# Mutating a minibinder against an actinomycete nitroreductase

A tryptophan offers a binder both a broad ring to lean on and a hydrogen-bond donor. One sat in the largely helical site studied here, on a nitroreductase from Actinomycetes, and the starting design was a 63-residue minibinder that faced it with two helices. All structures and outcomes below were predicted by a model, and none was measured.

Target sequence: MNPLRATAVKIGSISWMPNYLPQIVKCDSALQKVTGGRLSLLDIATLPNVTIRVPGRSSGVMRTTRLLAVPDGDDWLIAGSYFGGPKMPQWVFNVRAADSVEISRHQRTWTAVPTELDGDDRADAWQKLRTVWPNFDLYEQRTDRRIPVFRLRPS

Starting binder: EEYSKEDLKAIFKAAKFILKELKKKANENPDGKDGKEFIKIFKEFFKILFKDNDEEFLEYFLS

Backbone model:
């Protein structure tokens, strides 16, 4: 593992890290804005990532989230771990309610159908996710909630 | 080759901002070892990131 990703894994393993998420997200949003969307903190950490856009479940207002995402053929794998925090990320509820999501990466935008994975499909996806970000195993140990895993398939 | 000069400036500003916020939070809890360890690891990350680019950025960040 390259030293930038390895150090990011150390940072992401710290149990009080979720308490700083608002500040980290604000910093990341500013970096994305200044660079025209070319860079996020995930890119600096050498982590594969996408931006998803999905209507808010209750409001219908478009919500934009930059997420660690692992490619699997033409598909993308994402997980709602929130660094092992007890609270479910809001984007999970929005994706569950949506027929499709919009994905952006490297100035390209396309539509995908999300599938929440279970059983063997989830286990296979989890293995690919943890290979990129080993802290997923740690987060699973820290929380009683099952971390949701989605496959985003281009439509 | 990795980052343009503009992108390096943006990355450096982001690094300064997050480090400032972390130091502020750690000072609110001076007996908290977790905050100090977090700051140390963040400094290590940015030391790795900047070591092959601009010594001026590295010196400022580590001071």
């Amino acid at each position: 593992m390259n030293p930038l990703r390895a150090t990011a894994v150390k940072i992401g393993s710290i149990s009080w890290m979720p308490n700083y998420l608002p500040q980290i997200v604000k910093c990341d949003s500013a970096l994305q804005k200044v660079t025209g969307g070319r860079l996020s903190l995930l890119d600096i950490a050498t982590l594969p990532n996408v931006t998803i856009r999905v209507p808010g479940r209750s409001s219908g207002v478009m919500r934009t989230t930059r997420l660690l995402a692992v490619p699997d053929g033409d598909d993308w794998l994402i997980a709602g771990s929130y660094f092992g925090g007890p609270k479910m990320p809001q984007w999970v509820f929005n994706v569950r309610a949506a027929d499709s999501v919009e994905i952006s990466r490297h100035q390209r935008t396309w539509t995908a159908v999300p599938t929440e994975l279970d059983g063997d499909d989830r286990a296979d996806a989890w293995q690919k996710l943890r290979t990129v970000w080993p802290n997923f195993d740690l987060y699973e140990q820290r929380t009683d909630r099952r971390i949701p895993v989605f496959r985003l398939r281009p439509s | 080759e990795e980052y343009s000069k503009e992108d390096l400036k943006a990355i450096f500003k982001a690094a300064k901002f997050i480090l400032k916020e972390l130091k502020k939070k750690a000072n609110e809890n001076p007996d908290g070892k977790d905050g100090k360890e977090f700051i140390k690891i963040f400094k290590e990350f940015f030391k790795i990131l900047f070591k092959d680019n601009d010594e001026e950025f590295l010196e400022y960040f580590l001071s």

Each trial mutated the parent, meaning the best design so far, and was compared with it.

## Trial 1: D31N+D34H

The binder's Asp31, in a loop, had no steady contact, while Asp34, in the second helix, rested against the target's Trp16. With both mutations the design ranked better and became the parent.

His34 still lay against the tryptophan, the binder's Glu37 joined it there, and Asn31 stayed clear. A histidine ring may suit that aromatic surface better than a carboxylate, although removing negative charge at either position could also have helped.

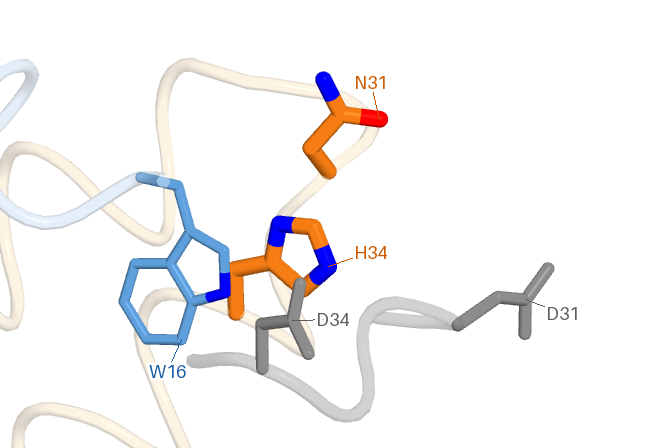
D34H and D31N are shown with the target's Trp16, with old side chains in gray, new ones in orange and target residues in blue. Here and below, any dashes link polar atoms that lie close in one sampled model; the text follows the consensus of the predictions, so the two can differ.

## Trial 2: L49Y

Leu49, in the binder's second helix, packed against the target's Leu4 and Ile44. The tyrosine variant was expected to be a much weaker binder.

Tyr49 reached the same residues, so the contacts alone did not explain the drop. A rigid ring with a polar tip may fit this aliphatic patch poorly.

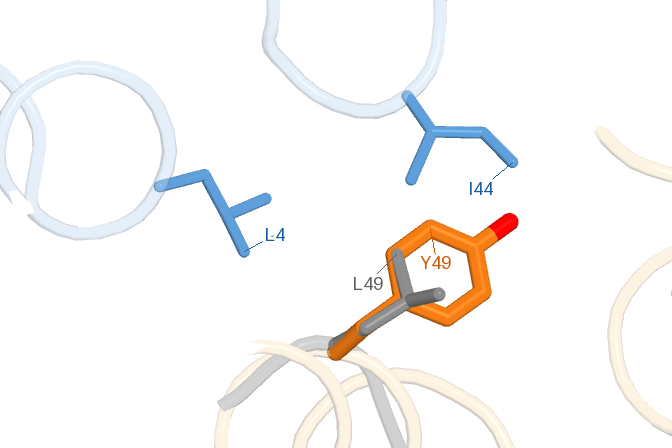
L49Y is shown beside the target's Leu4 and Ile44.

## Trial 3: E21K+F42Y

In the binder's first helix, Glu21 leaned on the target's Gln23; in the second, Phe42 met the target's Ile11 and Ile24. This pair ranked far worse than the parent.

Lys21 only grazed Gln23, Tyr42 had no steady contact, and the binder's Ile18 lost the target's Ile24. The added hydroxyl may have been unwelcome between isoleucines, or the lysine repelled by the target's nearby Lys26.

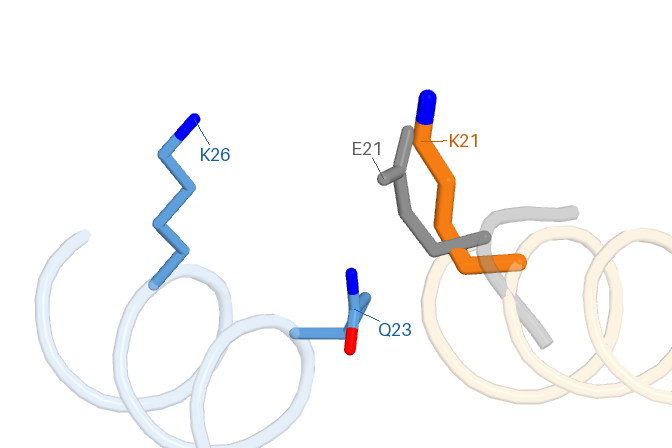
E21K is shown with the target's Gln23 and Lys26.

## Trial 4: E21I+E37L

Hydrophobic residues replaced the binder's Glu21, which touched the target's Gln23, and Glu37, which touched its Trp16. The result was expected to bind much more weakly.

The model could not place the variant confidently, leaving no reliable contacts to read. Position 21 had polar neighbors on the target, which an isoleucine would probably serve badly, but Leu37 could share the blame.

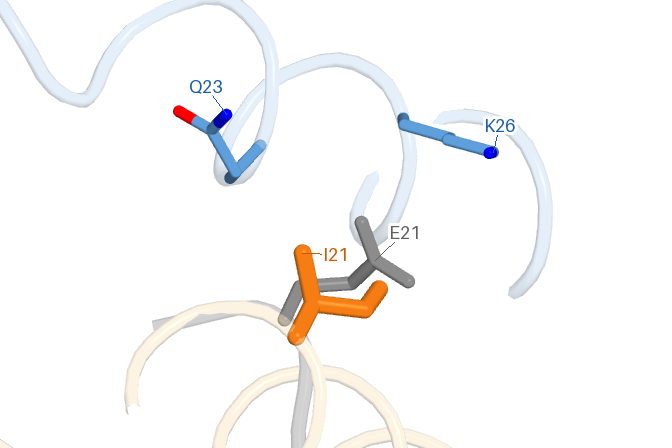
E21I is shown near the target's Gln23 and Lys26, with the variant laid onto the earlier design's pose.

## Trial 5: I11F+F17I

Along the first helix, the binder's Ile11 touched the target's Leu39 and Ile44, and Phe17 lay across its Lys26 and Cys27. Exchanging the two side chains made the design rank far worse.

No dependable binding pose emerged. The binder's composition was unchanged, which suggests that the shape at each position mattered beyond hydrophobicity alone.

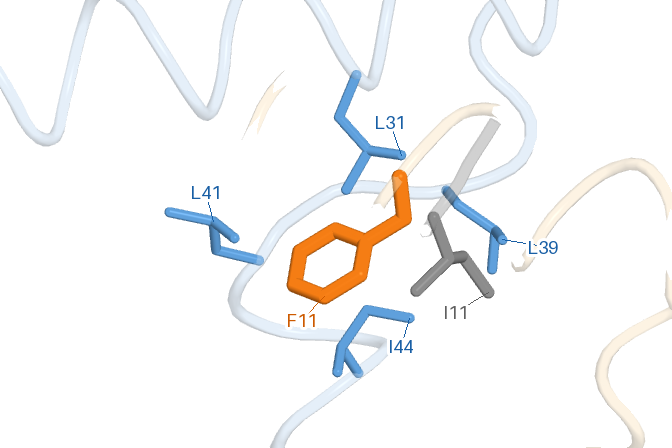
I11F is shown among the target's Leu31, Leu39, Leu41 and Ile44.

## Trial 6: D7S+F45M

The binder's Asp7, in the first helix, formed a salt bridge with the target's Arg38 and touched its Leu39. Phe45, in the second, packed against the target's Leu4, Thr7, Ile44 and Ala45. A much weaker binder was expected from the double mutant.

Its placement was uncertain. Serine cannot form the salt bridge and methionine lacks the broad ring, so either loss might have been enough.

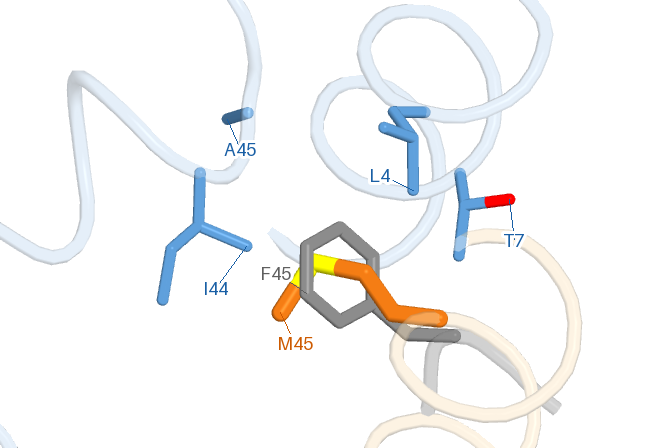
F45M is shown with the target's Leu4, Thr7, Ile44 and Ala45.

## Trial 7: D7E+I11P

These mutations altered the binder's Asp7, partner of the target's Arg38, and Ile11, which sat on the target's Leu39 and Ile44. The variant ranked far below the parent.

The model found no convincing pose. Proline lacks the backbone NH that a helix needs and may have distorted the first helix, so the trial could not show whether glutamate alone was tolerated.

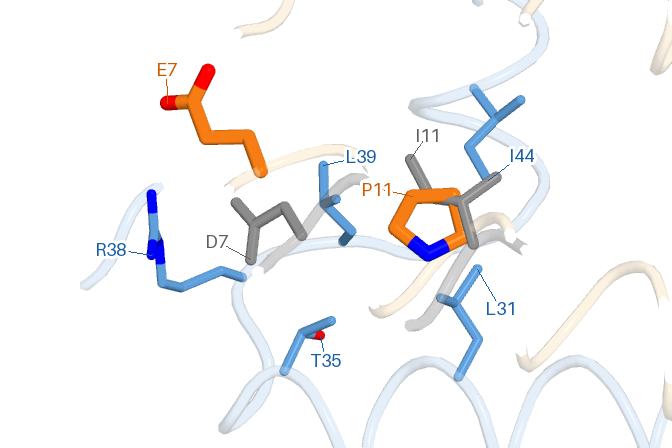
D7E and I11P are shown near the target's Leu31, Thr35, Arg38, Leu39 and Ile44.

## Trial 8: D7N

Here the binder's Asp7, which lay against the target's Arg38 and Leu39, became its neutral amide. The design was expected to be a far weaker binder.

It could no longer be positioned with confidence. Asparagine has nearly the shape of aspartate, so the likeliest cause was the lost charge pairing with Arg38.

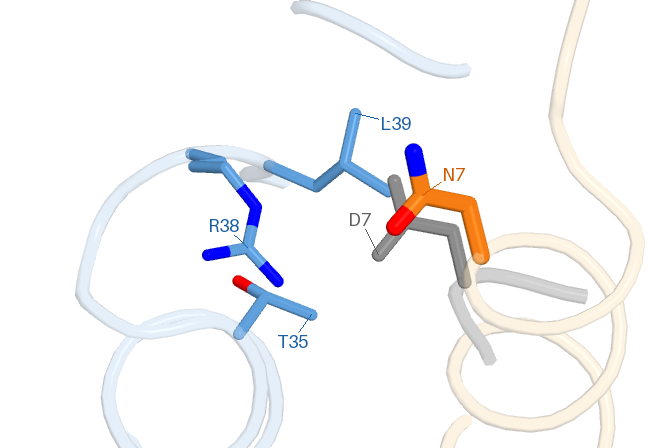
D7N is shown beside the target's Thr35, Arg38 and Leu39.

## Trial 9: I48Q

The binder's Ile48, in the second helix, touched the target's Pro3 and Leu4. With glutamine there, the design ranked about the same, and the parent was retained.

Gln48 kept Leu4 but let go of Pro3. This position probably lay at the rim, where an amide could face water while the rest of the side chain still packed.

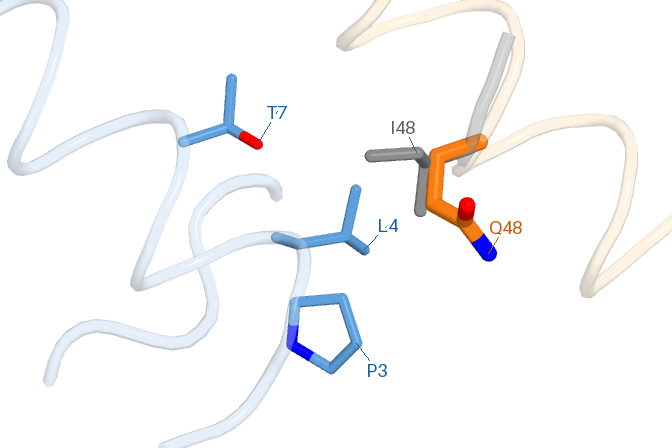
I48Q is shown with the target's Pro3, Leu4 and Thr7.

## Trial 10: F45R

Arginine replaced the binder's Phe45, whose ring lay among the target's Leu4, Thr7, Ile44 and Ala45. The ranking became far worse.

No trustworthy pose remained. This mostly nonpolar patch offered no acidic partner, so burying a charge in place of the ring was probably costly.

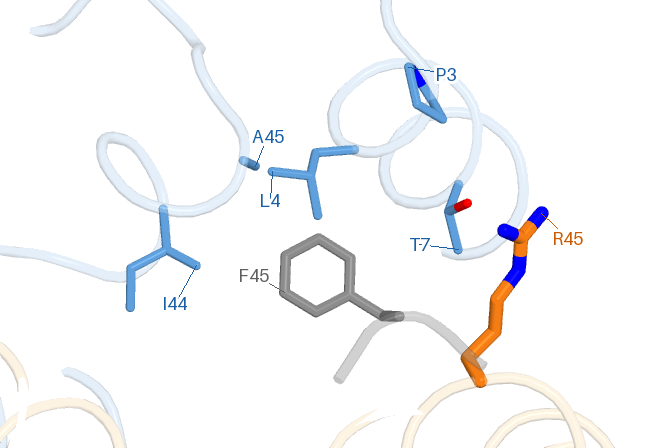
F45R is shown among the target's Pro3, Leu4, Thr7, Ile44 and Ala45, with the variant laid onto the earlier design's pose.

## Trial 11: E1M

Glu1, at the binder's N-terminus, had no steady contact with the target. The methionine variant was expected to be a stronger binder and took over as the parent.

Met1 made no steady contact either, and the binder's Leu49 slipped off the target's Leu4. The contacts did not account for this gain.

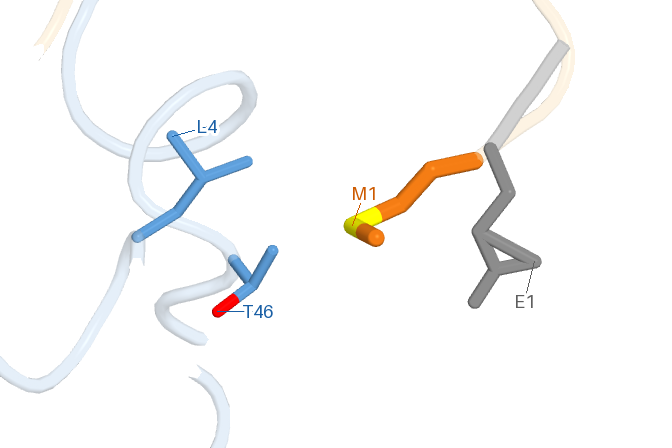
E1M is shown with the target's Leu4 and Thr46.

## Trial 12: I18M

The binder's Ile18, in the first helix, packed against the target's Ile24 and Cys27. Methionine left the ranking essentially unchanged and was not carried forward.

Met18 kept both partners. The binder's Glu21 gained a salt bridge to the target's Lys26, among other small shifts, while its Phe38 lost the target's Ile14. Position 18 seemed to accept more than one aliphatic shape.

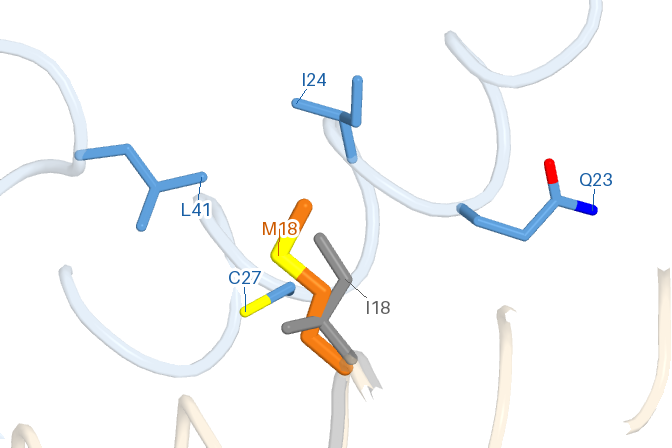
I18M is shown near the target's Gln23, Ile24, Cys27 and Leu41.

## Trial 13: L49Y

In this parent, the binder's Leu49 touched only the target's Ile44. Substituting tyrosine made the design rank far worse.

Tyr49 reached the target's Leu4 as well, but the binder's Lys25 and His34 lost hydrogen bonds to the target's Asn19 backbone and Trp16, respectively, and its Phe42 left Ile24. The larger ring may have nudged the binder out of position.

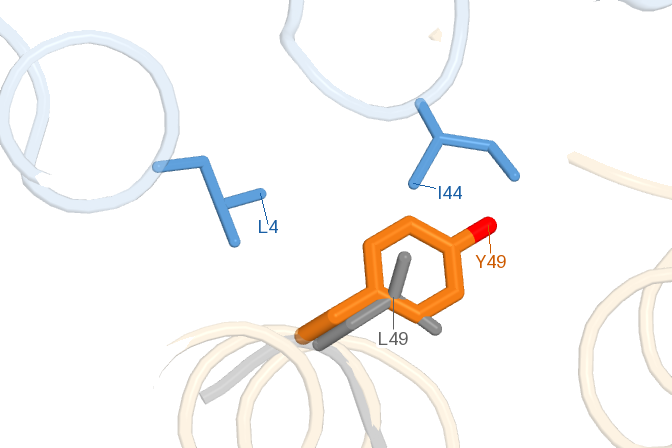
L49Y is shown against the target's Leu4 and Ile44.

## Trial 14: Y3F+L49Y

The binder's Tyr3, in the N-terminal loop, rested on the target's Leu39, and Leu49 on its Ile44. Together, the mutations were expected to weaken binding greatly.

The pose became unreliable. Since L49Y had been damaging alone, little could be concluded about removing the hydroxyl from Tyr3.

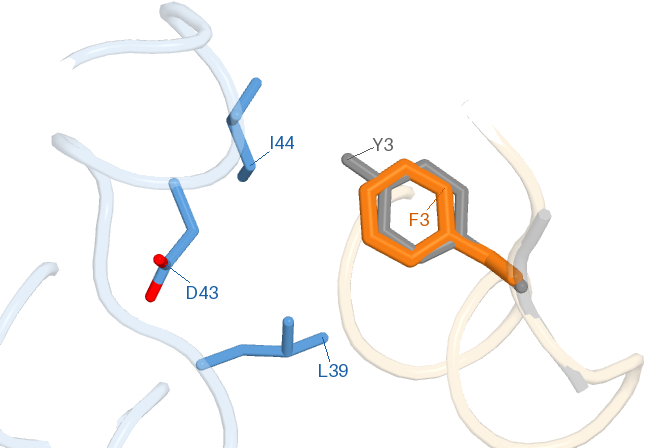
Y3F is shown with the target's Leu39, Asp43 and Ile44.

## Trial 15: E37A+I41A

Alanines replaced two second-helix residues of the binder: Glu37, against the target's Trp16, and Ile41, against the target's Ile11. This design ranked worse.

Ala41 still touched that isoleucine, but Ala37 fell short of Trp16, and the backbone of the binder's Gly35 lost a hydrogen bond to the target's Tyr20. The shorter side chains probably covered less of the surface, though their separate effects were unknown.

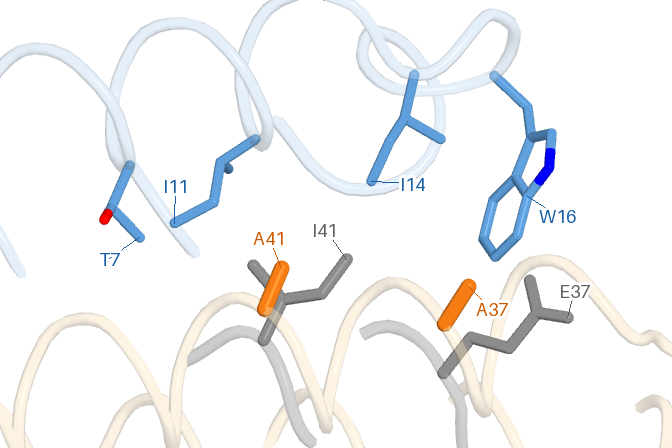
I41A and E37A are shown near the target's Thr7, Ile11, Ile14 and Trp16.

## Trial 16: F45N+F46L

The binder's Phe45 covered the target's Leu4, Thr7, Ile44 and Ala45, whereas Phe46 merely brushed Ile44. The variant was expected to be a much weaker binder.

The model did not settle on a pose. A small polar residue at position 45 probably left the patch poorly filled, consistent with the other replacements of that ring, although Leu46 may have contributed.

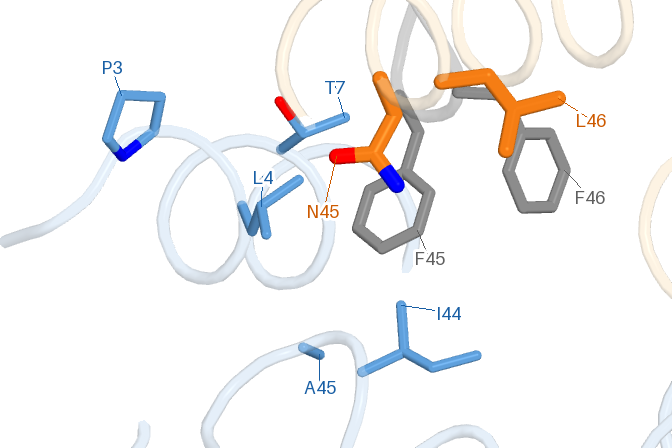
F45N and F46L are shown with the target's Pro3, Leu4, Thr7, Ile44 and Ala45.

## Trial 17: Y3E+I41L

Tyr3 of the binder packed against the target's Leu39, and Ile41 against the target's Ile11. Changing both produced a far worse ranking.

Glu3 had no steady contact. Leu41 held the target's Ile11 and added its Lys10, and new contacts appeared elsewhere, including the binder's Met1 on the target's Ile44. Losing the ring over Leu39 was a plausible cause, but neither mutation was tested alone.

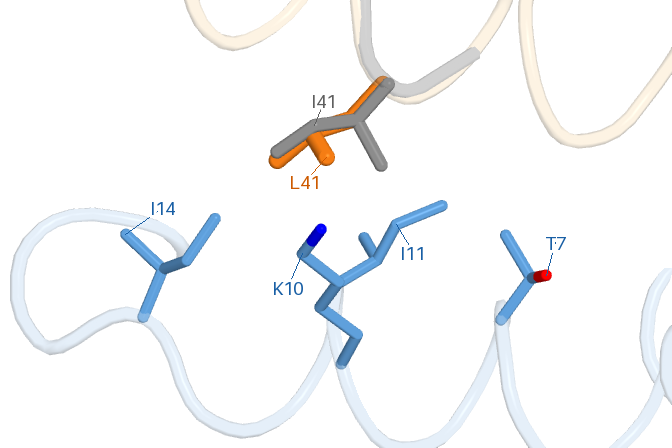
I41L is shown beside the target's Thr7, Lys10, Ile11 and Ile14.

## Trial 18: I18L+F38M

The binder's Ile18 touched the target's Ile24 and Cys27. Phe38, in the second helix, spread across the target's Ile11, Ile14, Trp16, Met17, Tyr20 and Ile24. This variant was expected to be a stronger binder and replaced the parent.

Leu18 added the target's Gln23, while Met38 kept only Trp16, Met17 and Tyr20. The binder's Glu21 formed a salt bridge with the target's Lys26 and its Leu22 reached Gln23, although Lys25 lost its hydrogen bond to the target's Asn19. The new side chains may have let the helices settle more comfortably, but neither could be credited alone.

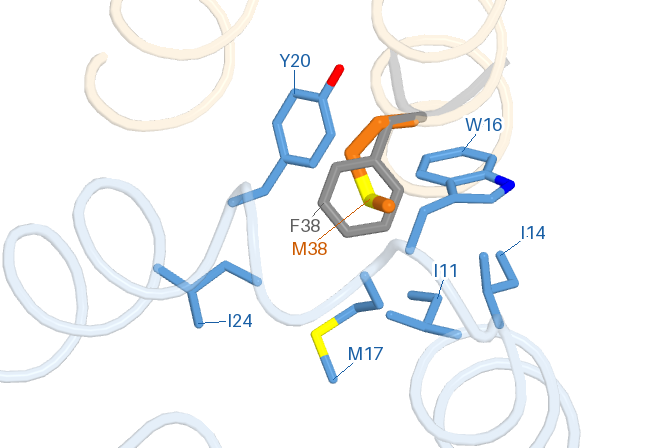
F38M is shown among the target's Ile11, Ile14, Trp16, Met17, Tyr20 and Ile24.

## The resulting design

The best design carried E1M+I18L+D31N+D34H+F38M. It ranked far better than the starting design, and its interface was predicted with confidence.

Final binder: MEYSKEDLKAIFKAAKFLLKELKKKANENPNGKHGKEMIKIFKEFFKILFKDNDEEFLEYFLS

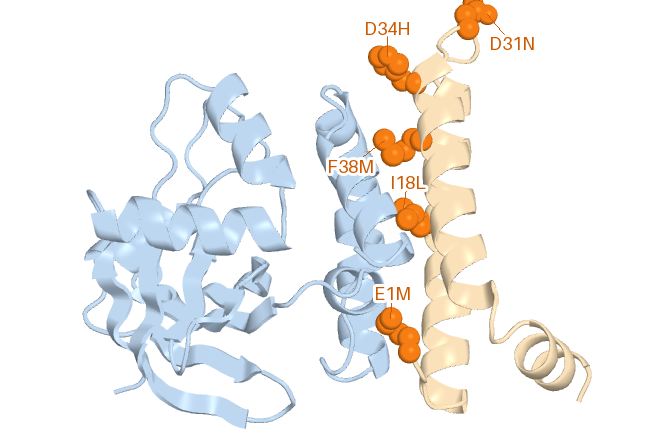
The final complex is shown with the target in pale blue, the binder in pale orange and side chains that differ from the start as orange spheres.

## What this target wants from a binder

The predictions most clearly favored three binder residues: Asp7, paired with the target's Arg38; Phe45, on the patch around the target's Leu4 and Ile44; and Leu49 beside it. They argued against neutralizing the first, putting a charge at the second or enlarging the third to tyrosine.

The favored design also laid a nonpolar face on the target: Tyr3 and Ile11 on its Leu39, Phe17 and Leu18 on its Cys27, and Ile41 and Phe42 on its Ile11. Around the target's Trp16, it used His34, Glu37 and Met38, with the histidine making a hydrogen bond, and it set Glu21 opposite the target's Lys26. These preferences rested mainly on paired mutations and were less certain, as were the warnings against a helix-breaking proline, swapped hydrophobic shapes and trimming to alanine.

Binder position 18 tolerated several aliphatic side chains, position 48 accepted glutamine, and Met1 was favored for no evident reason. Overall, the predictions favored well-fitted nonpolar side chains and complementary charges over simply adding contacts.